# Reshaping an antibody against a single-stranded DNA-binding protein

The surface this antibody covers combines an arginine-bearing helix, neighboring strands with both nonpolar and charged side chains, and the end of the target chain. It belongs to a single-stranded DNA-binding protein from an Actinomycetes bacterium. All structures and binding effects here are computed, not measured.

Target: MHKAHVNLVDLIGEVSEVPTEVTLPSGEEIIEIRLAVAPTGSAKSSLDVTVREKSLMRRARGLKVGNTIAVQGELRRRFWKSRGSISTRLDIEADSLEKVG

Starting antibody variable domains: VH: EVQLQESGPSLVKPSQTLSLTCSVTGDPDTSGIMSWIRKFPGNKLEYMGYITSKGLVGYHPSLKSRISITRDTSKNQHYLQLSSVTTEDTATYYCANESEGYWGEGTLVTVSA VL: DIVLTQSPATLSVTPGDSVSLSCRASQSVDFWLHWYQQKSHESPRLLIKYASERISGIPSRFSGSGSGTDFTLSINSVETEDFGMYFCQQSFEVPRTFGGGTKLEIK

This is the structural model for those sequences.
């Protein structure tokens, strides 16, 4: 039985900020990467990538601003509390991460 | 099982353009970095450049004025062009998927008058 | 360009010996260092990536260590199939460069 649903993101972009280690309320540690993506070369989109897998987290920690990376993953909605209310955002959960340049 | 195969002429004259094709079989994965590497006589390896699944290229600075790496995703092929060759370009040329560690068998290209 | 210096150039060993192959970078490459094997008449294959991450399907007798400028590929109990050339490669900066190789040969 094949899956009827598809959630697939494939990006190549430039690391625009130093990757950030974050401890979630659950105690889980993740790395957040901000990518600048401009496929047509006009305006850049700023996209957020979340890295949870341990070997990928090691790679993420080694990235510097200006590095070009290729990321495959899934679009996910993340929730958290902020000042007593629920905040949310979409980000890309990385399944793979490779440094290109 | 992924297989990479280089093809093209084995003999090229000085000042001509070297053109090679890399054919990929057995793998529908289009997300990897595809690169060209050459091995000179004496076993010295040189990374020539790469192309990503989205067409972003990066070239060795010493080759930048003479090299072009392109791809045709519908054919699962990648191409190397190196213009204005000299005898110093004689080498075995490999294509590779660096992310997964697959290399082709290599093709020897001799540049000779 | 970052120069990778491999030593020794040739290692002659008997099957069953354990060996270490050295790769030294002219400047820090952090952990962006990879190891390849090329046996006679075969395509190169990736053994270790990011200094120490063994590729799926590579025997556990292969291991990598090091960071910065000094890296080691270790082979515990060399088997007859392990003879061939070994290259390190850095992807820290452009151009990506290779070491000169170490030939592992039967004594």
């Amino acid at each position: 039985m094949h899956k009827a649903h598809v959630n697939l993101v494939d990006l190549i972009g430039e690391v625009s900020e130093v990757p950030t280690e974050v401890t979630l309320p659950s105690g889980e540690e993740i790395i957040e990467i901000r990518l600048a993506v401009a496929p047509t070369g006009s305006a850049k989109s700023s996209l957020d990538v979340t890295v949870r897998e341990k070997s990928l987290m090691r790679r993420a920690r080694g990235l510097k601003v200006g590095n070009t990376i290729a990321v495959q993953g899934e679009l996910r909605r993340r929730f958290w509390k902020s000042r007593g209310s629920i905040s949310t955002r979409l980000d890309i959960e990385a399944d793979s991460l490779e440094k290109v340049g | 099982e992924v297989q990479l195969q280089e093809s093209g002429p084995s003999l090229v004259k000085p000042s001509q353009t070297l053109s090679l094709t890399c054919s990929v079989t057995g793998d529908p994965d289009t997300s990897g970095i595809m690169s060209w590497i050459r091995k000179f006589p004496g076993n010295k390896l040189e990374y020539m450049g790469y192309i990503t699944s989205k067409g972003l290229v990066g070239y060795h600075p010493s080759l930048k004025s003479r090299i072009s790496i392109t791809r045709d995703t519908s054919k699962n092929q990648h191409y190397l062009q190196l213009s204005s060759v000299t005898t110093e370009d004689t080498a075995t040329y490999y294509c590779a998927n660096e992310s997964e560690g697959y290399w082709g068998e290599g093709t020897l290209v001799t540049v000779s008058a | 360009d970052i120069v990778l210096t491999q030593s020794p150039a040739t290692l002659s060993v008997t099957p069953g010996d354990s060996v270490s192959l050295s790769c030294r970078a002219s400047q820090s490459v952090d952990f962006w260092l990879h190891w390849y094997q090329q046996k006679s008449h075969e395509s190169p294959r990736l053994l270790i990536k990011y200094a120490s991450e063994r590729i799926s399907g590579i025997p556990s007798r292969f291991s990598g260590s090091g960071s910065g400028t000094d890296f080691t590929l270790s082979i515990n109990s060399v088997e007859t199939e392990d003879f061939g050339m070994y290259f390190c490669q850095q992807s820290f900066e452009v151009p990506r460069t290779f070491g000169g190789g170490t030939k592992l040969e039967i004594k």

Residues are numbered sequentially along each chain. Each candidate is built from and compared with the reference, the best design so far.

## Heavy-chain serine 31 to leucine, light-chain valine 94 to phenylalanine

Is this pair a gain, a loss or a wash? A predicted gain, and it becomes the reference.

Heavy-chain Leu31 rests against target Gln72, where serine made a hydrogen bond. Light-chain Phe94 reaches target Gly101, whereas valine had no steady partner. Added packing may outweigh the polar contacts lost here and elsewhere, though neither swap can be credited alone.

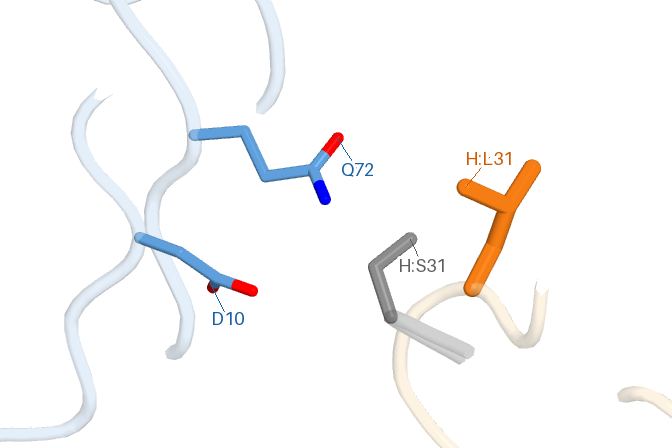
Heavy-chain serine 31 (gray, old) to leucine (orange, new), with target Asp10 and Gln72 (blue). Dashes in these pictures mark polar contacts in a single prediction; the description keeps to bonds found in a majority of the models.

## Heavy-chain serine 99 to alanine, light-chain phenylalanine 31 to aspartate

Does binding rise after these swaps? No, it is predicted to fall sharply.

Light-chain Phe31 lay against target Arg58, Arg59 and Gly62, while heavy-chain Ser99 only grazed target Glu98. Losing the ring is a plausible cause, but the candidate has no reliable modelled placement to inspect.

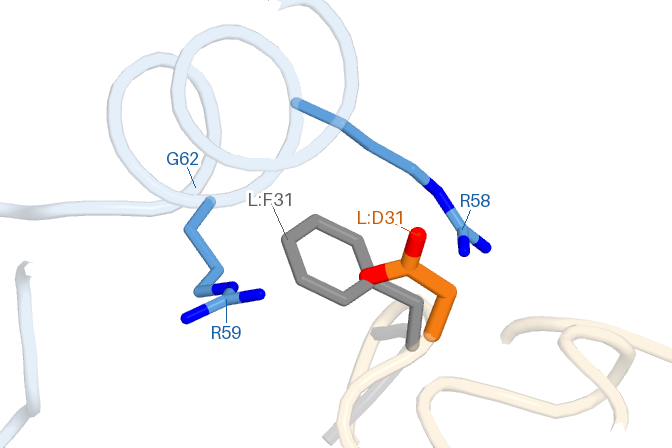
Light-chain phenylalanine 31 to aspartate, overlaid on the earlier pose, with target Arg58, Arg59 and Gly62.

## Heavy-chain threonine 52 to valine, light-chain phenylalanine 92 to asparagine

Does this pair leave affinity unchanged? No, predicted affinity increases, and both swaps carry forward.

Heavy-chain Val52 keeps threonine's contacts with target Ile12 and Val100, and presumably suits these nonpolar neighbors better. Light-chain Asn92 gives up packing against target Lys64, but keeps the backbone hydrogen bond to target Lys99 and adds side-chain bonding to it.

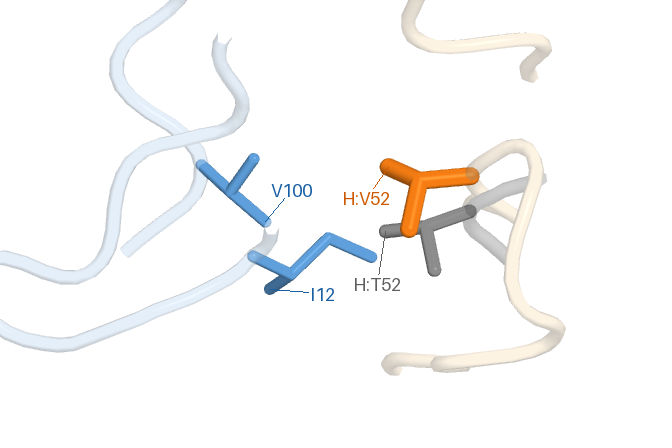
Heavy-chain threonine 52 to valine, with target Ile12 and Val100.

## Heavy-chain glycine 58 to tyrosine, light-chain serine 52 to aspartate

What affinity change is expected? None to speak of, so the reference stays.

Heavy-chain Tyr58 gains contact with target Val100 and Gly101, and light-chain Asp52 turns a glancing contact with target Arg58 into a salt bridge. These favorable-looking additions do not explain the flat result.

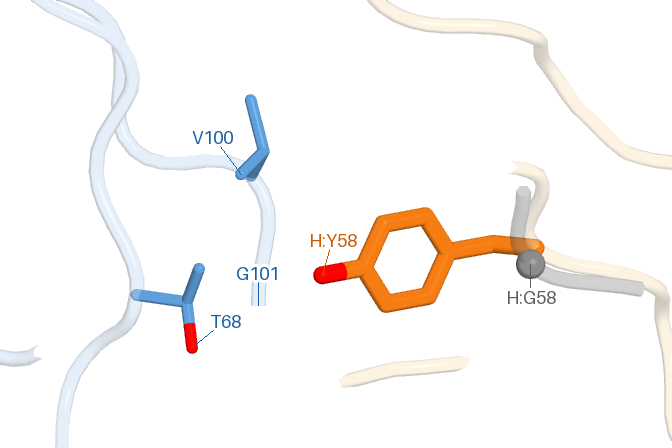
Heavy-chain glycine 58 to tyrosine, with target Thr68, Val100 and Gly101.

## Light-chain phenylalanine 31 to aspartate and arginine 54 to serine

Is binding lower or higher afterward? It is predicted to be lower.

Light-chain Asp31 forms a salt bridge with target Arg58 but loses the ring's contacts with target Arg59 and Gly62. Light-chain position 54 has no steady partner either way. Covering this helix seems more valuable than matching its charge.

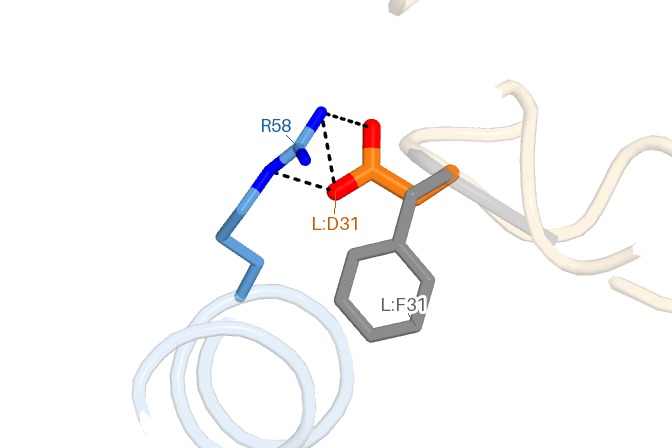
Light-chain phenylalanine 31 to aspartate, with target Arg58 and the old binder overlaid on the new pose.

## Heavy-chain isoleucine 33 to valine, light-chain tyrosine 50 to glutamine

Do these swaps leave binding intact? No, they severely impair predicted binding.

Heavy-chain Ile33 touched target Glu98 and Val100. Light-chain Tyr50 lay against target Arg59 and hydrogen-bonded with it and Arg58. Both replacements offer less packing surface, which may explain why no trustworthy complex emerges.

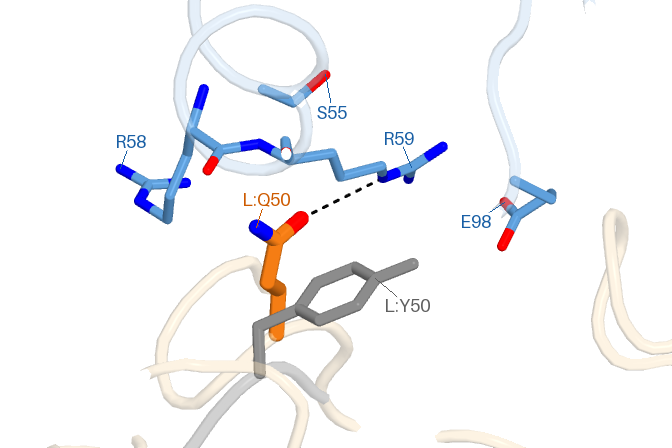
Light-chain tyrosine 50 to glutamine, with target Ser55, Arg58, Arg59 and Glu98.

## Light-chain glutamate 53 to glutamine and asparagine 92 to tryptophan

Gain, loss or wash? A large predicted loss.

Neutral glutamine cannot keep the salt bridge from light-chain Glu53 to target Arg58, and tryptophan replaces the small amide that bonded to target Lys99. Either could matter, since the new arrangement is uncertain.

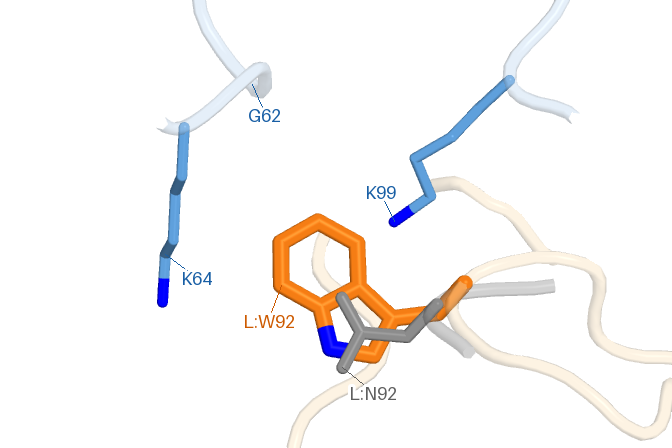
Light-chain asparagine 92 to tryptophan, with target Gly62, Lys64 and Lys99.

## Heavy-chain leucine 31 to serine and leucine 56 to glycine

Does binding rise with this pair? No, computed binding falls.

Heavy-chain Leu31 covered target Asp10, Ala70, Val71 and Gln72, and heavy-chain Leu56 touched target Ile12. Neither smaller replacement holds a steady contact, suggesting that lost packing on the strands is the cost.

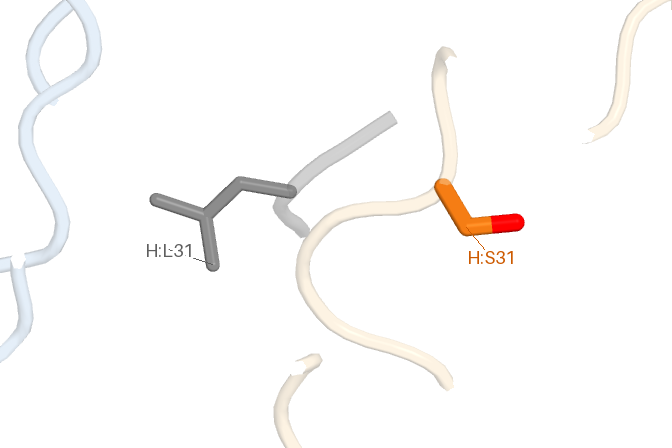
Heavy-chain leucine 31 to serine, with the old binder overlaid on the new pose.

## Light-chain tyrosine 50 to glycine and arginine 96 to glutamate

Is affinity preserved here? No, predicted affinity drops steeply.

Light-chain Arg96 donated hydrogen bonds to the backbone of target Lys99 and Val100, which glutamate's side chain cannot do. Glycine also removes the ring beside target Arg59. The candidate cannot be placed reliably.

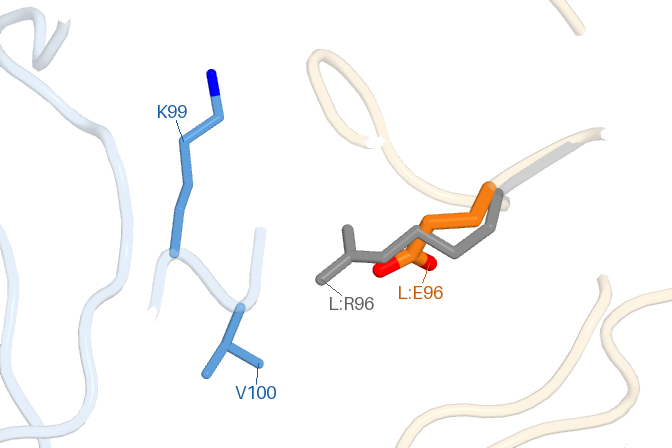
Light-chain arginine 96 to glutamate, overlaid on the earlier pose, with target Lys99 and Val100.

## Light-chain tyrosine 50 to glutamate and asparagine 92 to valine

What is the expected change in affinity? A decrease.

Light-chain Glu50 gains a salt bridge to target Arg59, but the one between light-chain Glu53 and target Arg58 disappears. Light-chain Val92 retains only backbone bonding to target Lys99. The new charge pair apparently fails to repay these losses.

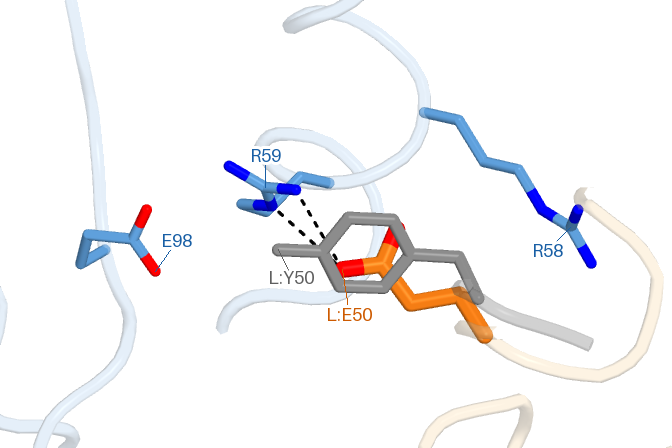
Light-chain tyrosine 50 to glutamate, with target Arg58, Arg59 and Glu98.

## Heavy-chain isoleucine 33 to phenylalanine, light-chain tryptophan 32 to methionine

Does binding end up lower or higher? Far lower, by prediction.

Light-chain Trp32 spanned target Arg59, Gly62, Leu63 and Lys99, an area slender methionine probably cannot cover. Phenylalanine may also crowd target Glu98 and Val100, where isoleucine sat. No dependable structure settles the matter.

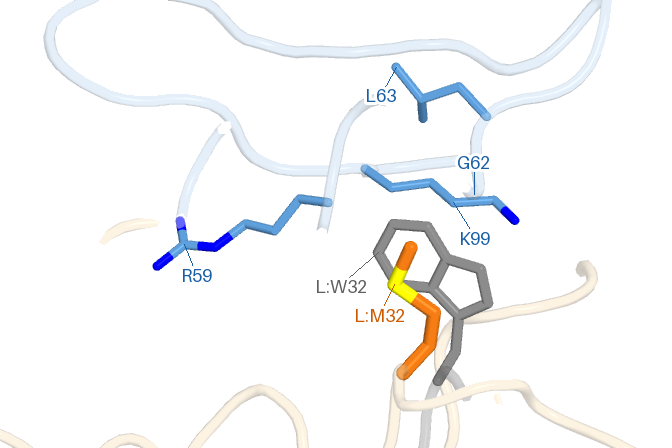
Light-chain tryptophan 32 to methionine, with target Arg59, Gly62, Leu63 and Lys99.

## Light-chain lysine 49 to valine and asparagine 92 to leucine

Does binding come through intact? No, modelled binding is badly impaired.

Valine removes a positive charge near target Arg59, which looks helpful, while leucine cannot reproduce asparagine's side-chain hydrogen bond to target Lys99. The candidate's placement is uncertain, and the old contacts do not explain so large a loss.

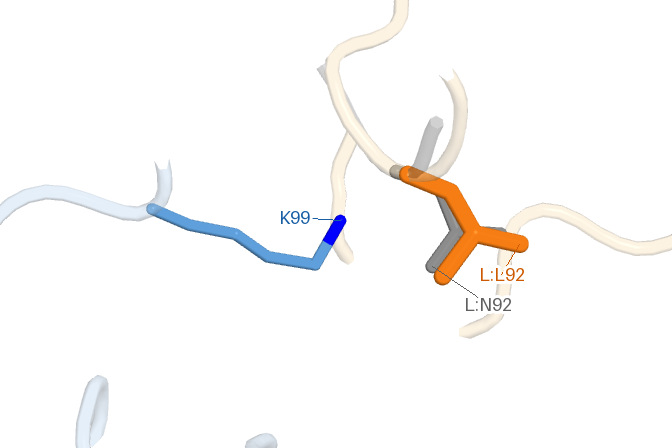
Light-chain asparagine 92 to leucine, with target Lys99.

## Heavy-chain lysine 54 to histidine, light-chain asparagine 92 to tryptophan

Is this candidate a gain, a loss or a wash? A predicted loss.

Heavy-chain His54 keeps lysine's contact with target Asp10, adds a hydrogen bond there and reaches target Ile12. Light-chain Trp92 meets target Lys64 but forfeits side-chain bonding to Lys99. Every candidate replacing light-chain Asn92 fares worse, suggesting its amide matters, although it never changes alone.

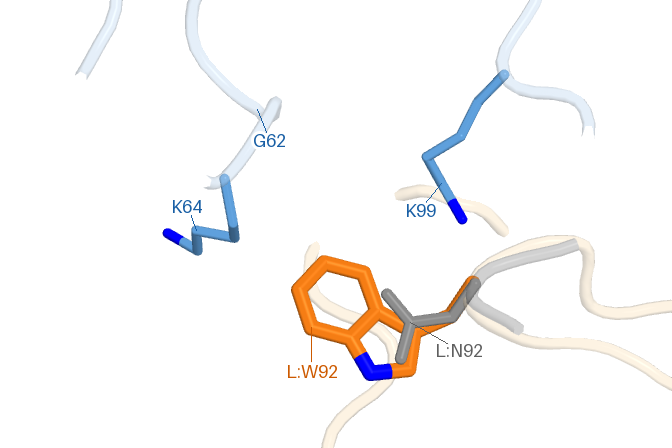
Light-chain asparagine 92 to tryptophan, with target Gly62, Lys64 and Lys99.

## Heavy-chain tyrosine 50 to lysine, light-chain arginine 96 to histidine

Do these swaps raise binding? No, it is expected to fall greatly.

Heavy-chain Tyr50 rested on target Val100, a nonpolar partner ill suited to lysine's charge. Histidine may be too short for arginine's bonds to the backbone of target Lys99 and Val100. The new contacts remain unresolved.

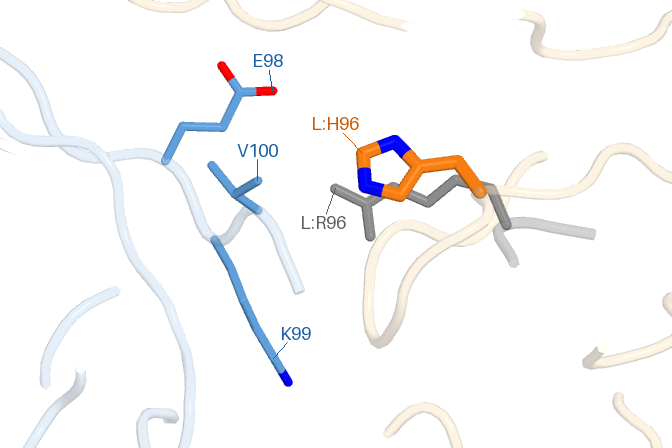
Light-chain arginine 96 to histidine, with target Glu98, Lys99 and Val100.

## Light-chain tyrosine 50 to serine and arginine 96 to tyrosine

Does this pair leave affinity intact? No, computed affinity drops sharply.

Serine lacks the ring that covered target Arg59, and rigid tyrosine is unlikely to mimic arginine's bonding to the backbone of target Lys99 and Val100. No convincing complex is available to check either idea.

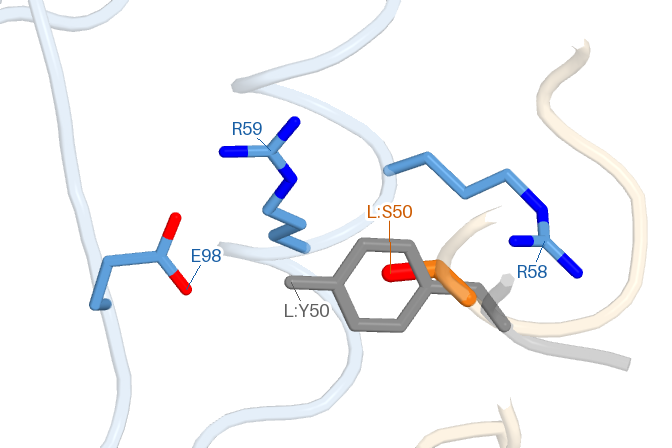
Light-chain tyrosine 50 to serine, with target Arg58, Arg59 and Glu98.

## Heavy-chain isoleucine 33 to tryptophan, light-chain glutamate 53 to serine

How is affinity expected to change? It shows a large predicted decrease.

Tryptophan may be too bulky for isoleucine's place against target Glu98 and Val100, and serine removes the salt bridge to target Arg58. With the placement in doubt, both explanations are tentative.

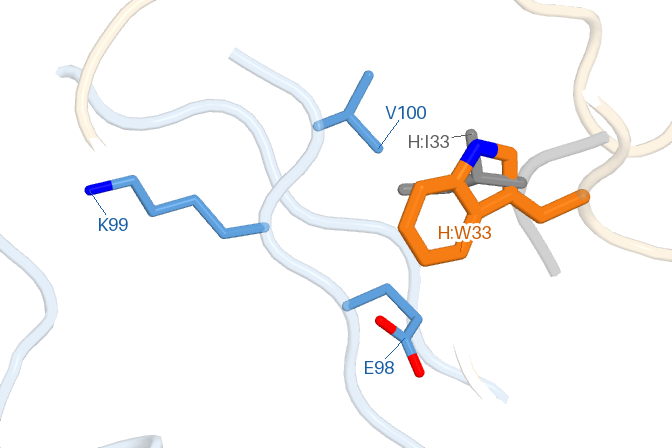
Heavy-chain isoleucine 33 to tryptophan, overlaid on the earlier pose, with target Glu98, Lys99 and Val100.

## Heavy-chain lysine 54 to serine, leucine 56 to glycine and glycine 58 to tyrosine

Is binding lower or higher after these swaps? Predicted binding is higher, and the candidate becomes the reference.

Heavy-chain Ser54 keeps contact with target Asp10 and adds a backbone hydrogen bond. Heavy-chain Gly56 only brushes target Ile12, where leucine packed, while heavy-chain Tyr58 newly covers target Val100 and Gly101. Nearby, heavy-chain Tyr50 bonds to the backbone of target Val100 in place of light-chain Arg96.

The swaps at 56 and 58 each appeared earlier in candidates that did not improve, so the benefit may come from the serine or from the combination.

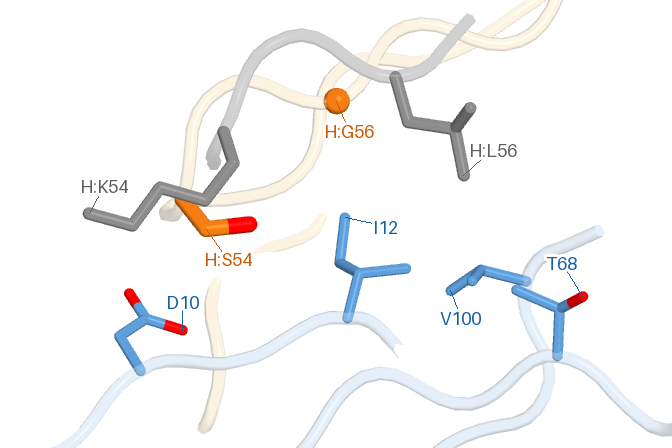
Heavy-chain lysine 54 to serine and leucine 56 to glycine, with target Asp10, Ile12, Thr68 and Val100.

## What this target wants from a binder

That last candidate is the best overall, with a confidently modelled interface and far better predicted binding than the start. It carries heavy-chain Leu31, Val52, Ser54, Gly56 and Tyr58, plus light-chain Asn92 and Phe94.

Final design: VH: EVQLQESGPSLVKPSQTLSLTCSVTGDPDTLGIMSWIRKFPGNKLEYMGYIVSSGGVYYHPSLKSRISITRDTSKNQHYLQLSSVTTEDTATYYCANESEGYWGEGTLVTVSA VL: DIVLTQSPATLSVTPGDSVSLSCRASQSVDFWLHWYQQKSHESPRLLIKYASERISGIPSRFSGSGSGTDFTLSINSVETEDFGMYFCQQSNEFPRTFGGGTKLEIK

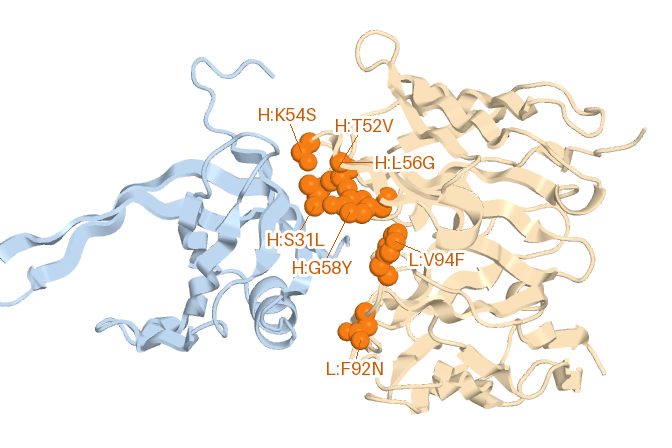
The final complex, with the target pale blue, the binder pale orange and side chains that differ from the start as orange spheres.

Because swaps always come in groups, preferences at single positions are inferences. Around the target's helix, the predictions favor aromatic rings at light-chain 31, 32 and 50, with light-chain Glu53 pairing with target Arg58.

Along target Lys99 to Gly101, they favor hydrogen bonds from light-chain Asn92 and Arg96, alongside rings at heavy-chain 50 and 58 and light-chain 94. Over the strands, they favor branched nonpolar side chains at heavy-chain 31, 33 and 52, and a small polar heavy-chain Ser54 by target Asp10, at least in combination with its neighboring swaps.

The predictions discourage trading the helix-facing rings for acids, even when a salt bridge results. They also weigh against resizing heavy-chain Ile33, neutralizing light-chain Glu53, replacing light-chain Arg96 or putting a hydrophobic side chain at light-chain 92.